Client: The target is a cupin type-2 domain-containing protein from Pseudomonadota: MDDQRIMQRTSHLHVNSADVVPEVINRVEGVEEQGHVTVKKMAVGEHILFLEVFRKKGLIDPVHKHMDHETVAYLISGKMRLVIGGEEFIATAGSSWVHPVGVEHYSEALEDCLQVEVKSPPRKTWE

The starting minibinder is: GKTVEDVKREAYRKSPRFDIALMKRNAKRYKKNGYKAGGESKEDKKEFKKWKKRQQKRVKKAVEKFLKAQQ

Computed backbone of the complex, before any changes:
Amino acid sequence: MDDQRIMQRTSHLHVNSADVVPEVINRVEGVEEQGHVTVKKMAVGEHILFLEVFRKKGLIDPVHKHMDHETVAYLISGKMRLVIGGEEFIATAGSSWVHPVGVEHYSEALEDCLQVEVKSPPRKTWE
Amino acid sequence: GKTVEDVKREAYRKSPRFDIALMKRNAKRYKKNGYKAGGESKEDKKEFKKWKKRQQKRVKKAVEKFLKAQQ
Repeated sequence: MDDQRIMQRTSHLHVNSADVVPEVINRVEGVEEQGHVTVKKMAVGEHILFLEVFRKKGLIDPVHKHMDHETVAYLISGKMRLVIGGEEFIATAGSSWVHPVGVEHYSEALEDCLQVEVKSPPRKTWE
Repeated sequence: GKTVEDVKREAYRKSPRFDIALMKRNAKRYKKNGYKAGGESKEDKKEFKKWKKRQQKRVKKAVEKFLKAQQ
């Protein structure tokens, strides 16, 4: 049973991003972030975690993977170099991508980026 | 000039290149067996720990080489 780092559901039914205080991320899956990145926990449901993520230009999210959930993402603005499962992509505004369970991935912010991430089941990976 | 942080960032930027074959193999393996959360074995955990140490070691070497060149 994979109950470790399951997040508590949010008590509110609605929030605007302007009212959410960003949290600085220093590590993901025990790997140190290289640059500046923040996250806003927009919603934590029973089965789905919804995050808004800001990445400062030059931020490298070093190679890592998740063994207890999948992530899907959507880029609102900016440009990113992605490597997912050994395949390289350039993401621009409107791009979406998947980080499947057990698949290594990497990203580099080529511009300041605003994106959303959806994780299922909810897991706090930034410790 | 160039800083320790610049060197670390560059080392991490190159990291996917060093692991590309492993990444592709793992992607194919998980695709074949299904993308299921919580199914990791002791061997998968051990392999990921070893990989993280190798990446950290590569980064440390790059920083040491840079610092030595500054002397």

Consultant: Every structure and outcome here is a computer prediction, with no measurement behind it.

Client: Before I order serine in place of the binder's Lys8 and tyrosine in place of its Asp44, do they hurt binding?

Consultant: Yes, predicted binding suffers badly, so the starting design stays. Lys8 forms a salt bridge with target Glu32, while Asp44 has no steady partner. The variant cannot be placed confidently on the target. Losing the charge pair is a plausible cause, but the two swaps aren't separated.

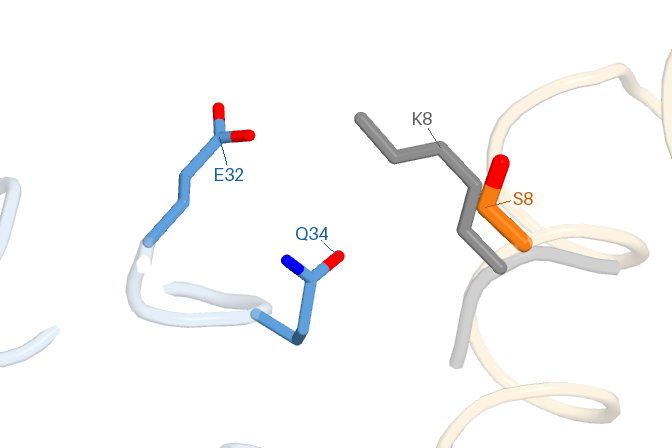
Serine in place of Lys8, overlaid on the earlier pose near target Glu32 and Gln34, with the old side chain gray, the new orange and the target's residues blue. Throughout, dashed lines are the polar contacts of just the one model drawn; the text goes by what most predictions agree on, which may be fewer bonds.

Client: Would alanine in place of Pro16 be expected to raise or lower binding?

Consultant: Raise it, most likely, making this the best design so far. Proline touches target Val63, Val83 and Tyr106; alanine keeps only Tyr106. The benefit may instead lie in the binder's first helix, since alanine can make a backbone hydrogen bond that proline cannot.

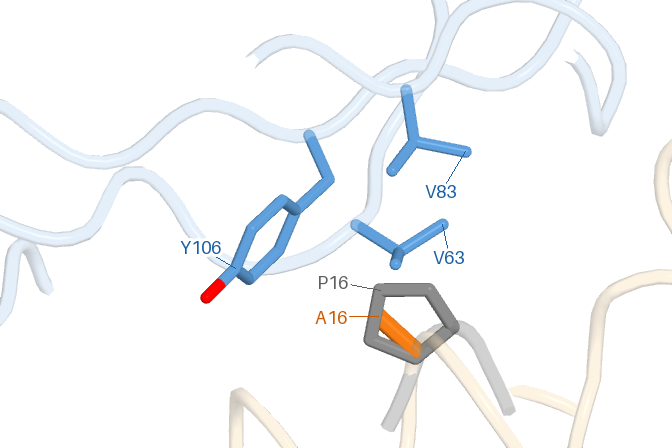
Alanine in place of Pro16, beside target Val63, Val83 and Tyr106.

Client: Should tyrosine in place of Ala37 and methionine in place of Glu40 go into affinity maturation?

Consultant: No; they undermine predicted binding. In the binder's loop, alanine touches only target Asp68, whereas tyrosine also reaches His69, Val101, Pro121 and Arg123. Methionine keeps glutamate's contact with target Met67 and adds Gly102. These gains don't explain the decline, though removing the negative charge might.

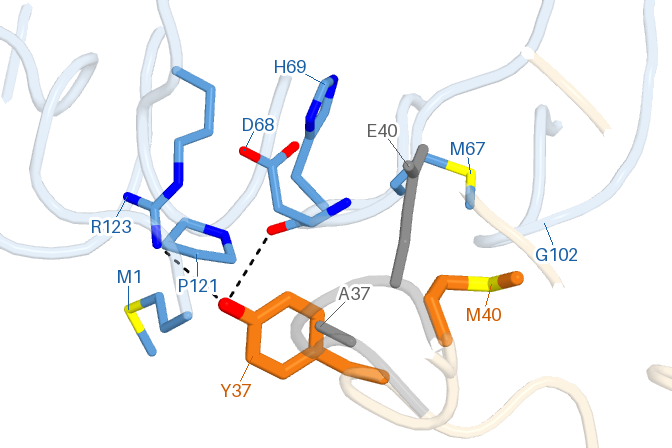
Tyrosine in place of Ala37 and methionine in place of Glu40, near target Met67, Asp68 and Pro121.

Client: Do methionine in place of Ile20, asparagine in place of Tyr35 and proline in place of Ala37 hurt binding?

Consultant: No, the prediction is essentially neutral, and none is kept. Methionine extends from target Gly86 to Val83 and Glu87. Asparagine trades packing against target Val103 for a hydrogen bond to the Val101 backbone, and proline also reaches that valine. Gains and losses may cancel.

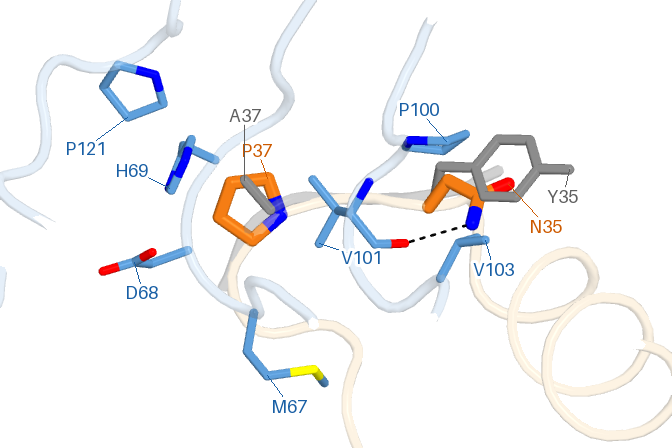
Proline in place of Ala37 and asparagine in place of Tyr35, near target Asp68, Pro100, Val101 and Val103.

Client: Would methionine in place of Ile20, with glutamate in place of Asp44, raise or lower binding?

Consultant: Neither; predicted binding is about level, so the best design so far stands. Methionine again reaches target Val83. Asp44 only grazes target Met67, and glutamate finds no lasting partner.

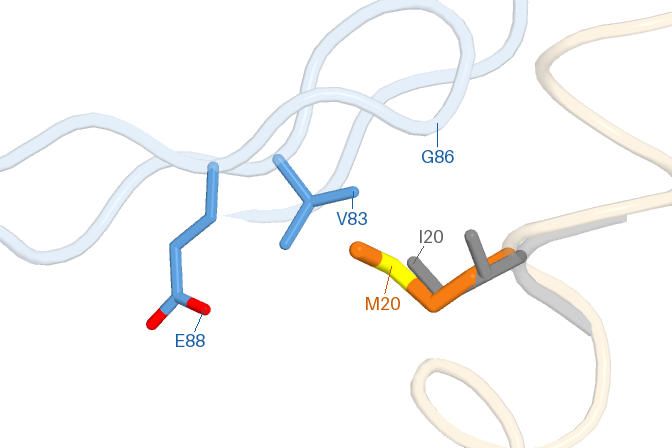
Methionine in place of Ile20, near target Val83, Gly86 and Glu88.

Client: Should methionine in place of Tyr12 go forward?

Consultant: No; predicted binding falls sharply. Tyrosine lies against target Gln34 and Pro62, and without it no reliable binding arrangement emerges. Its broad ring probably provides a seat that a flexible chain cannot.

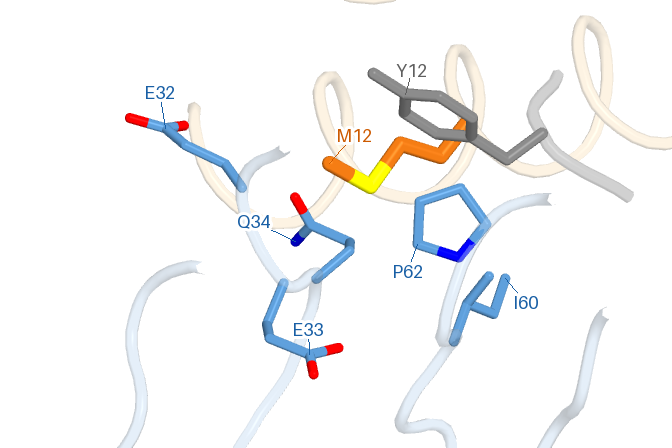
Methionine in place of Tyr12, near target Gln34, Ile60 and Pro62.

Client: Before I order tyrosine in place of Phe48, does it hurt binding?

Consultant: No, it's predicted to be neutral, and this step changes nothing in the best design so far. Phenylalanine, in the binder's second helix, rests against target His64 and Lys65. Tyrosine gains a hydrogen bond to that lysine's backbone but loses the histidine, apparently an even trade.

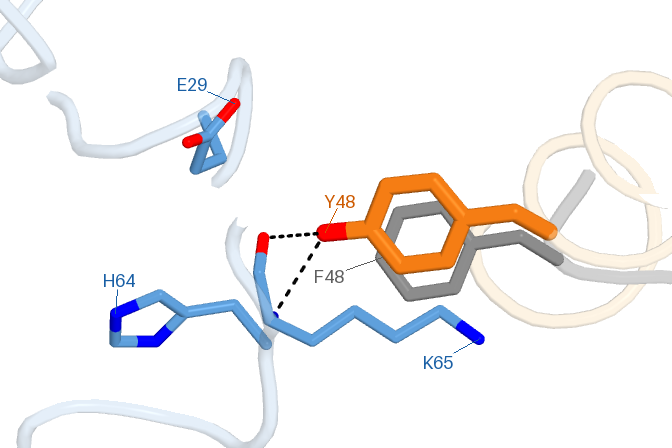
Tyrosine in place of Phe48, near target Glu29, His64 and Lys65.

Client: Would lysine in place of Arg13 and histidine in place of Met23 raise or lower binding?

Consultant: Lower it, by the prediction, so both are dropped. Lysine preserves the salt bridge to target Glu108 but loses Ile60. Methionine spans target Val63, Val83, Gly85 and Glu104, while histidine retains only Glu104. Either loss of hydrophobic packing could be responsible.

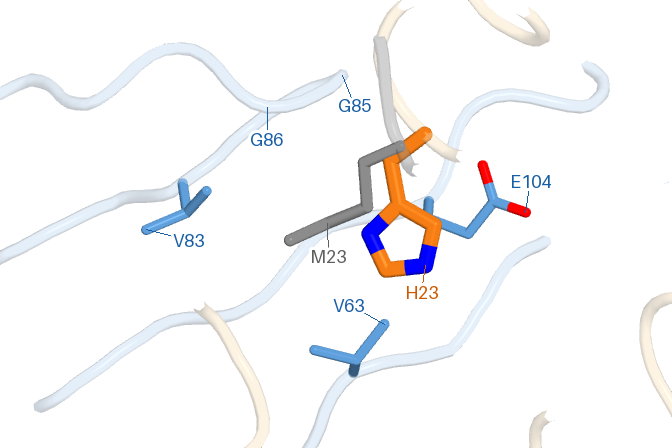
Histidine in place of Met23, near target Val63, Val83 and Glu104.

Client: Should threonine in place of Lys24 and histidine in place of Asn26 go into maturation?

Consultant: No; they're expected to weaken binding. Histidine preserves asparagine's hydrogen bond to target Glu104. Lysine lies against target Gly86, which the shorter threonine only brushes, so lost reach may matter, though neither swap is isolated.

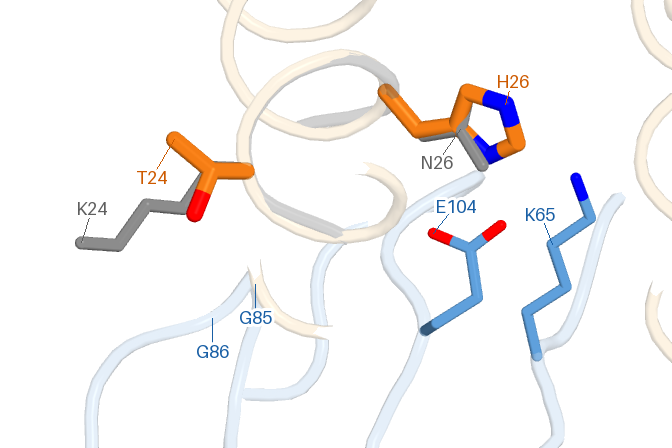
Histidine in place of Asn26 and threonine in place of Lys24, near target Gly85, Gly86 and Glu104.

Client: Do methionine in place of Ile20 and methionine in place of Gln55 hurt binding?

Consultant: No, they're predicted to help, and both are kept. Met20 adds target Val83, and Met55 settles against target Pro62, which glutamine hardly reaches. Earlier steps containing Met20 come out neutral, which points toward position 55 without proving it.

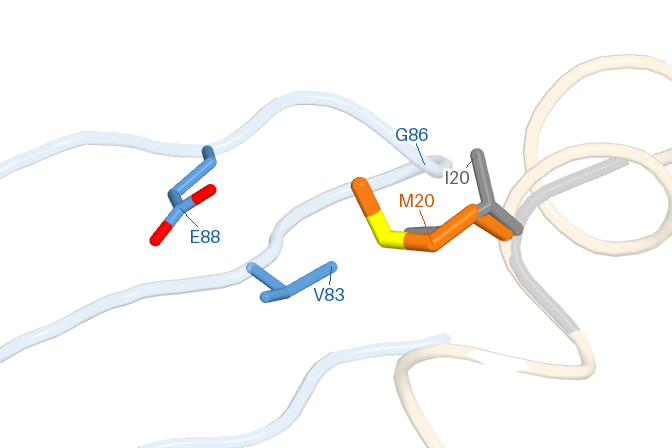
Methionine in place of Ile20, beside target Val83, Gly86 and Glu88.

Client: Relative to the best design so far, would tyrosine in place of Lys24 raise or lower binding?

Consultant: The prediction is lower, so lysine stays. Contact shifts from target Gly86 to Glu87. Threonine also loosens the contact with that glycine, suggesting that lysine's long, slender chain suits this target loop.

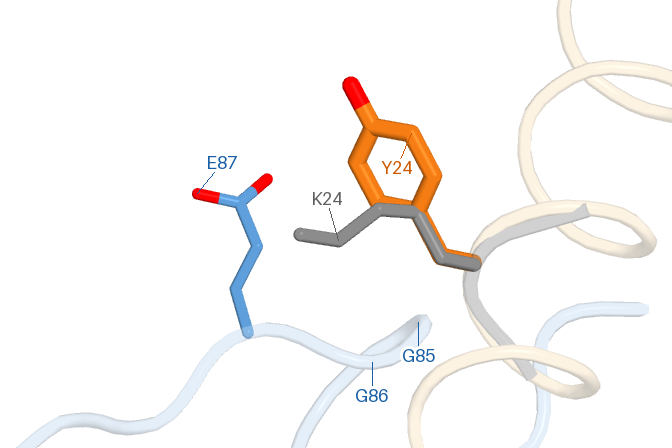
Tyrosine in place of Lys24, near target Gly85, Gly86 and Glu87.

Client: Should alanine in place of Tyr30 and tyrosine in place of Phe48 go forward?

Consultant: Yes; together they boost predicted binding, and both are kept. Alanine gives up target Met67 but still touches Gly102. Tyr48 again trades target His64 for a hydrogen bond to the Lys65 backbone. Since that swap alone is neutral in an earlier design, trimming position 30 probably contributes, though the contacts don't show how.

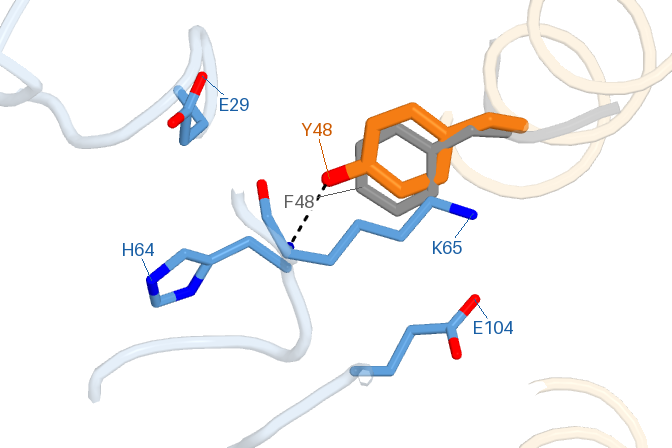
Tyrosine in place of Phe48, near target His64, Lys65 and Glu104.

Client: Before I order methionine in place of Tyr12 and leucine in place of Met23, do they hurt binding?

Consultant: Yes, modelled binding suffers greatly, and neither stays. Met12 still touches target Gln34 and Pro62, but Leu23 loses target Val83, and binder Lys8 loses its salt bridge. Removing the ring at position 12 is already costly alone, so it is the likelier cause.

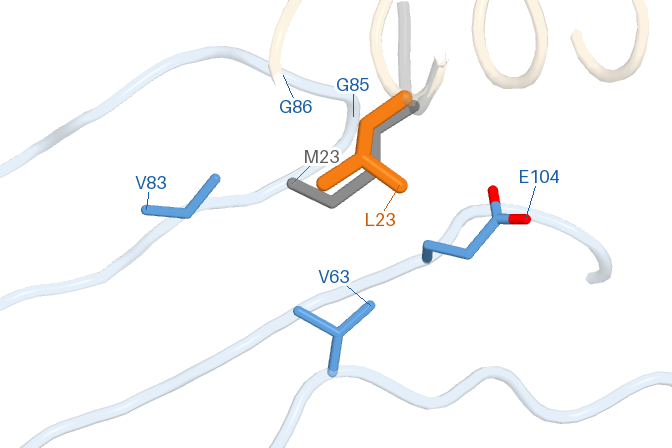
Leucine in place of Met23, near target Val63, Val83 and Glu104.

Client: Would phenylalanine in place of Arg13, methionine in place of Ala16 and phenylalanine in place of Met23 raise or lower binding?

Consultant: Lower it steeply, in the prediction, so all are dropped. Phe13 cannot form the salt bridge to target Glu108, Phe23 loses target Val83, and binder Lys8 parts from target Glu32. Met16 regains the contacts proline had. The added bulk may shift the helix, but no single swap can be blamed.

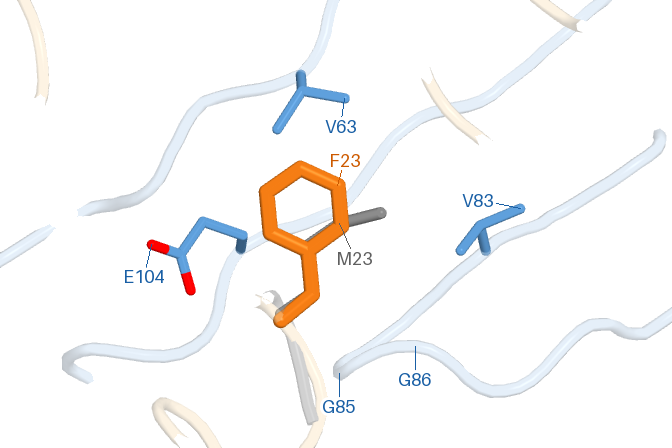
Phenylalanine in place of Met23, near target Val63, Val83 and Glu104.

Client: Should tyrosine in place of Ala37, glutamine in place of Lys52 and arginine in place of Met55 go into maturation?

Consultant: Yes; they boost predicted binding, and all are kept. Tyr37 reaches beyond target Asp68 to Val101 and Pro121. Gln52 gives up a hydrogen bond to the backbone of target Glu29. Arg55 trades packing against target Val31 and Pro62 for a hydrogen bond to the Val63 backbone. Binder Arg17 also gains a salt bridge to target Glu88. The credit belongs to the combination.

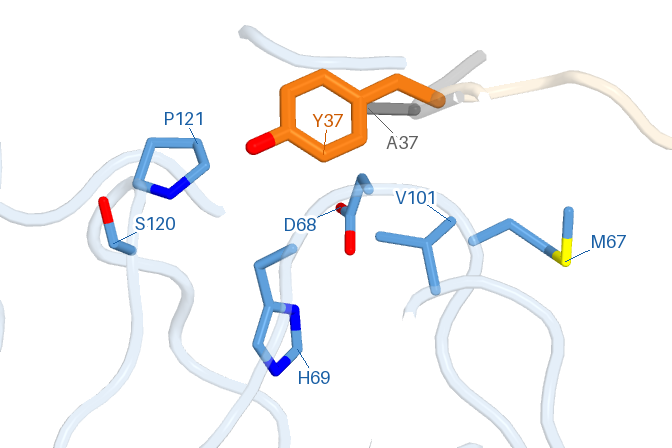
Tyrosine in place of Ala37, near target Asp68, Val101 and Pro121.

Client: Do tryptophan in place of Tyr37 and isoleucine in place of Tyr48 hurt binding?

Consultant: Yes, predicted binding suffers, so both tyrosines stay. Tryptophan leaves target Asp68 for Glu70 and Ser120, and isoleucine loses the contact Tyr48 now has with target Glu104. Binder Gly38 loses its backbone hydrogen bond to target Met67, and binder Glu40 its salt bridge to target Lys65. The larger ring may displace the binder's loop.

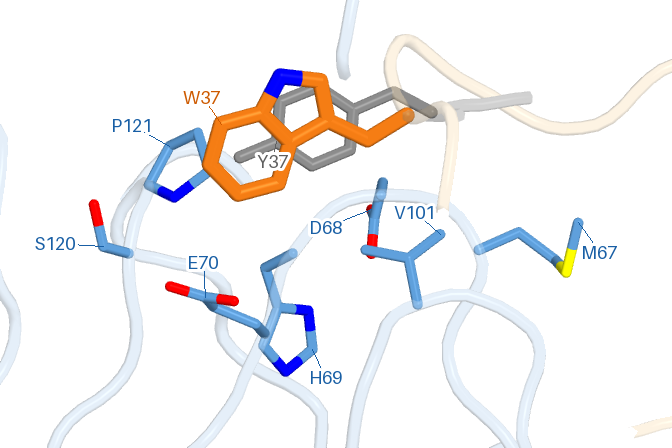
Tryptophan in place of Tyr37, near target Asp68, Glu70, Ser120 and Pro121.

Client: Which design is best overall?

Consultant: The one carrying Ala16, Met20, Ala30, Tyr37, Tyr48, Gln52 and Arg55. Its interface is confidently modelled, and it is predicted to bind far better than the start: GKTVEDVKREAYRKSARFDMALMKRNAKRAKKNGYKYGGESKEDKKEYKKWQKRRQKRVKKAVEKFLKAQQ

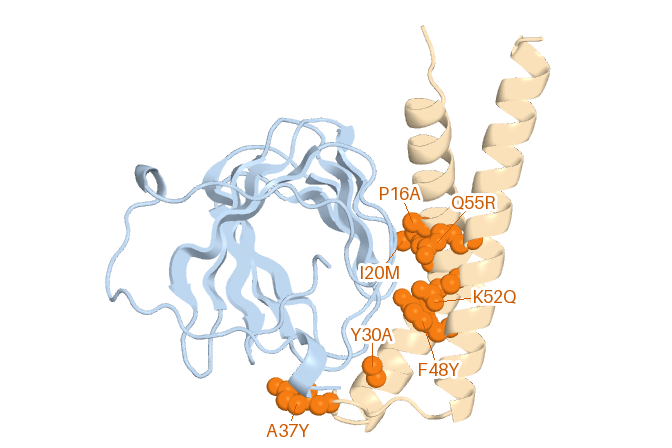
The whole final complex, with the target pale blue, the binder pale orange and side chains that differ from the start as orange spheres.

Client: What does this target want from a binder?

Consultant: Along the binder's first helix, the predictions favor an aromatic ring at 12 against target Gln34 and Pro62, with positive charges at 8 and 13 facing target Glu32 and Glu108. They favor small alanine at 16 and probably 30, flexible methionine at 23 across target Val63 and Val83, and slender lysine at 24.

In the binder's loop, the favored design has tyrosine at 37, with Gly38 and Glu40 holding target Met67 and Lys65. In its second helix, either phenylalanine or tyrosine suits 48, and long side chains at 55 that reach target Pro62 or Val63 appear in improved combinations.

The predictions disfavor methionine at 12, proline at 16 and tyrosine at 24. Less certainly, because those swaps come in groups, they discourage rings at 23, tryptophan at 37 and removing the charges at 8, 13 or 40. Extra contacts don't appear to compensate when the existing salt bridges and backbone hydrogen bonds are lost.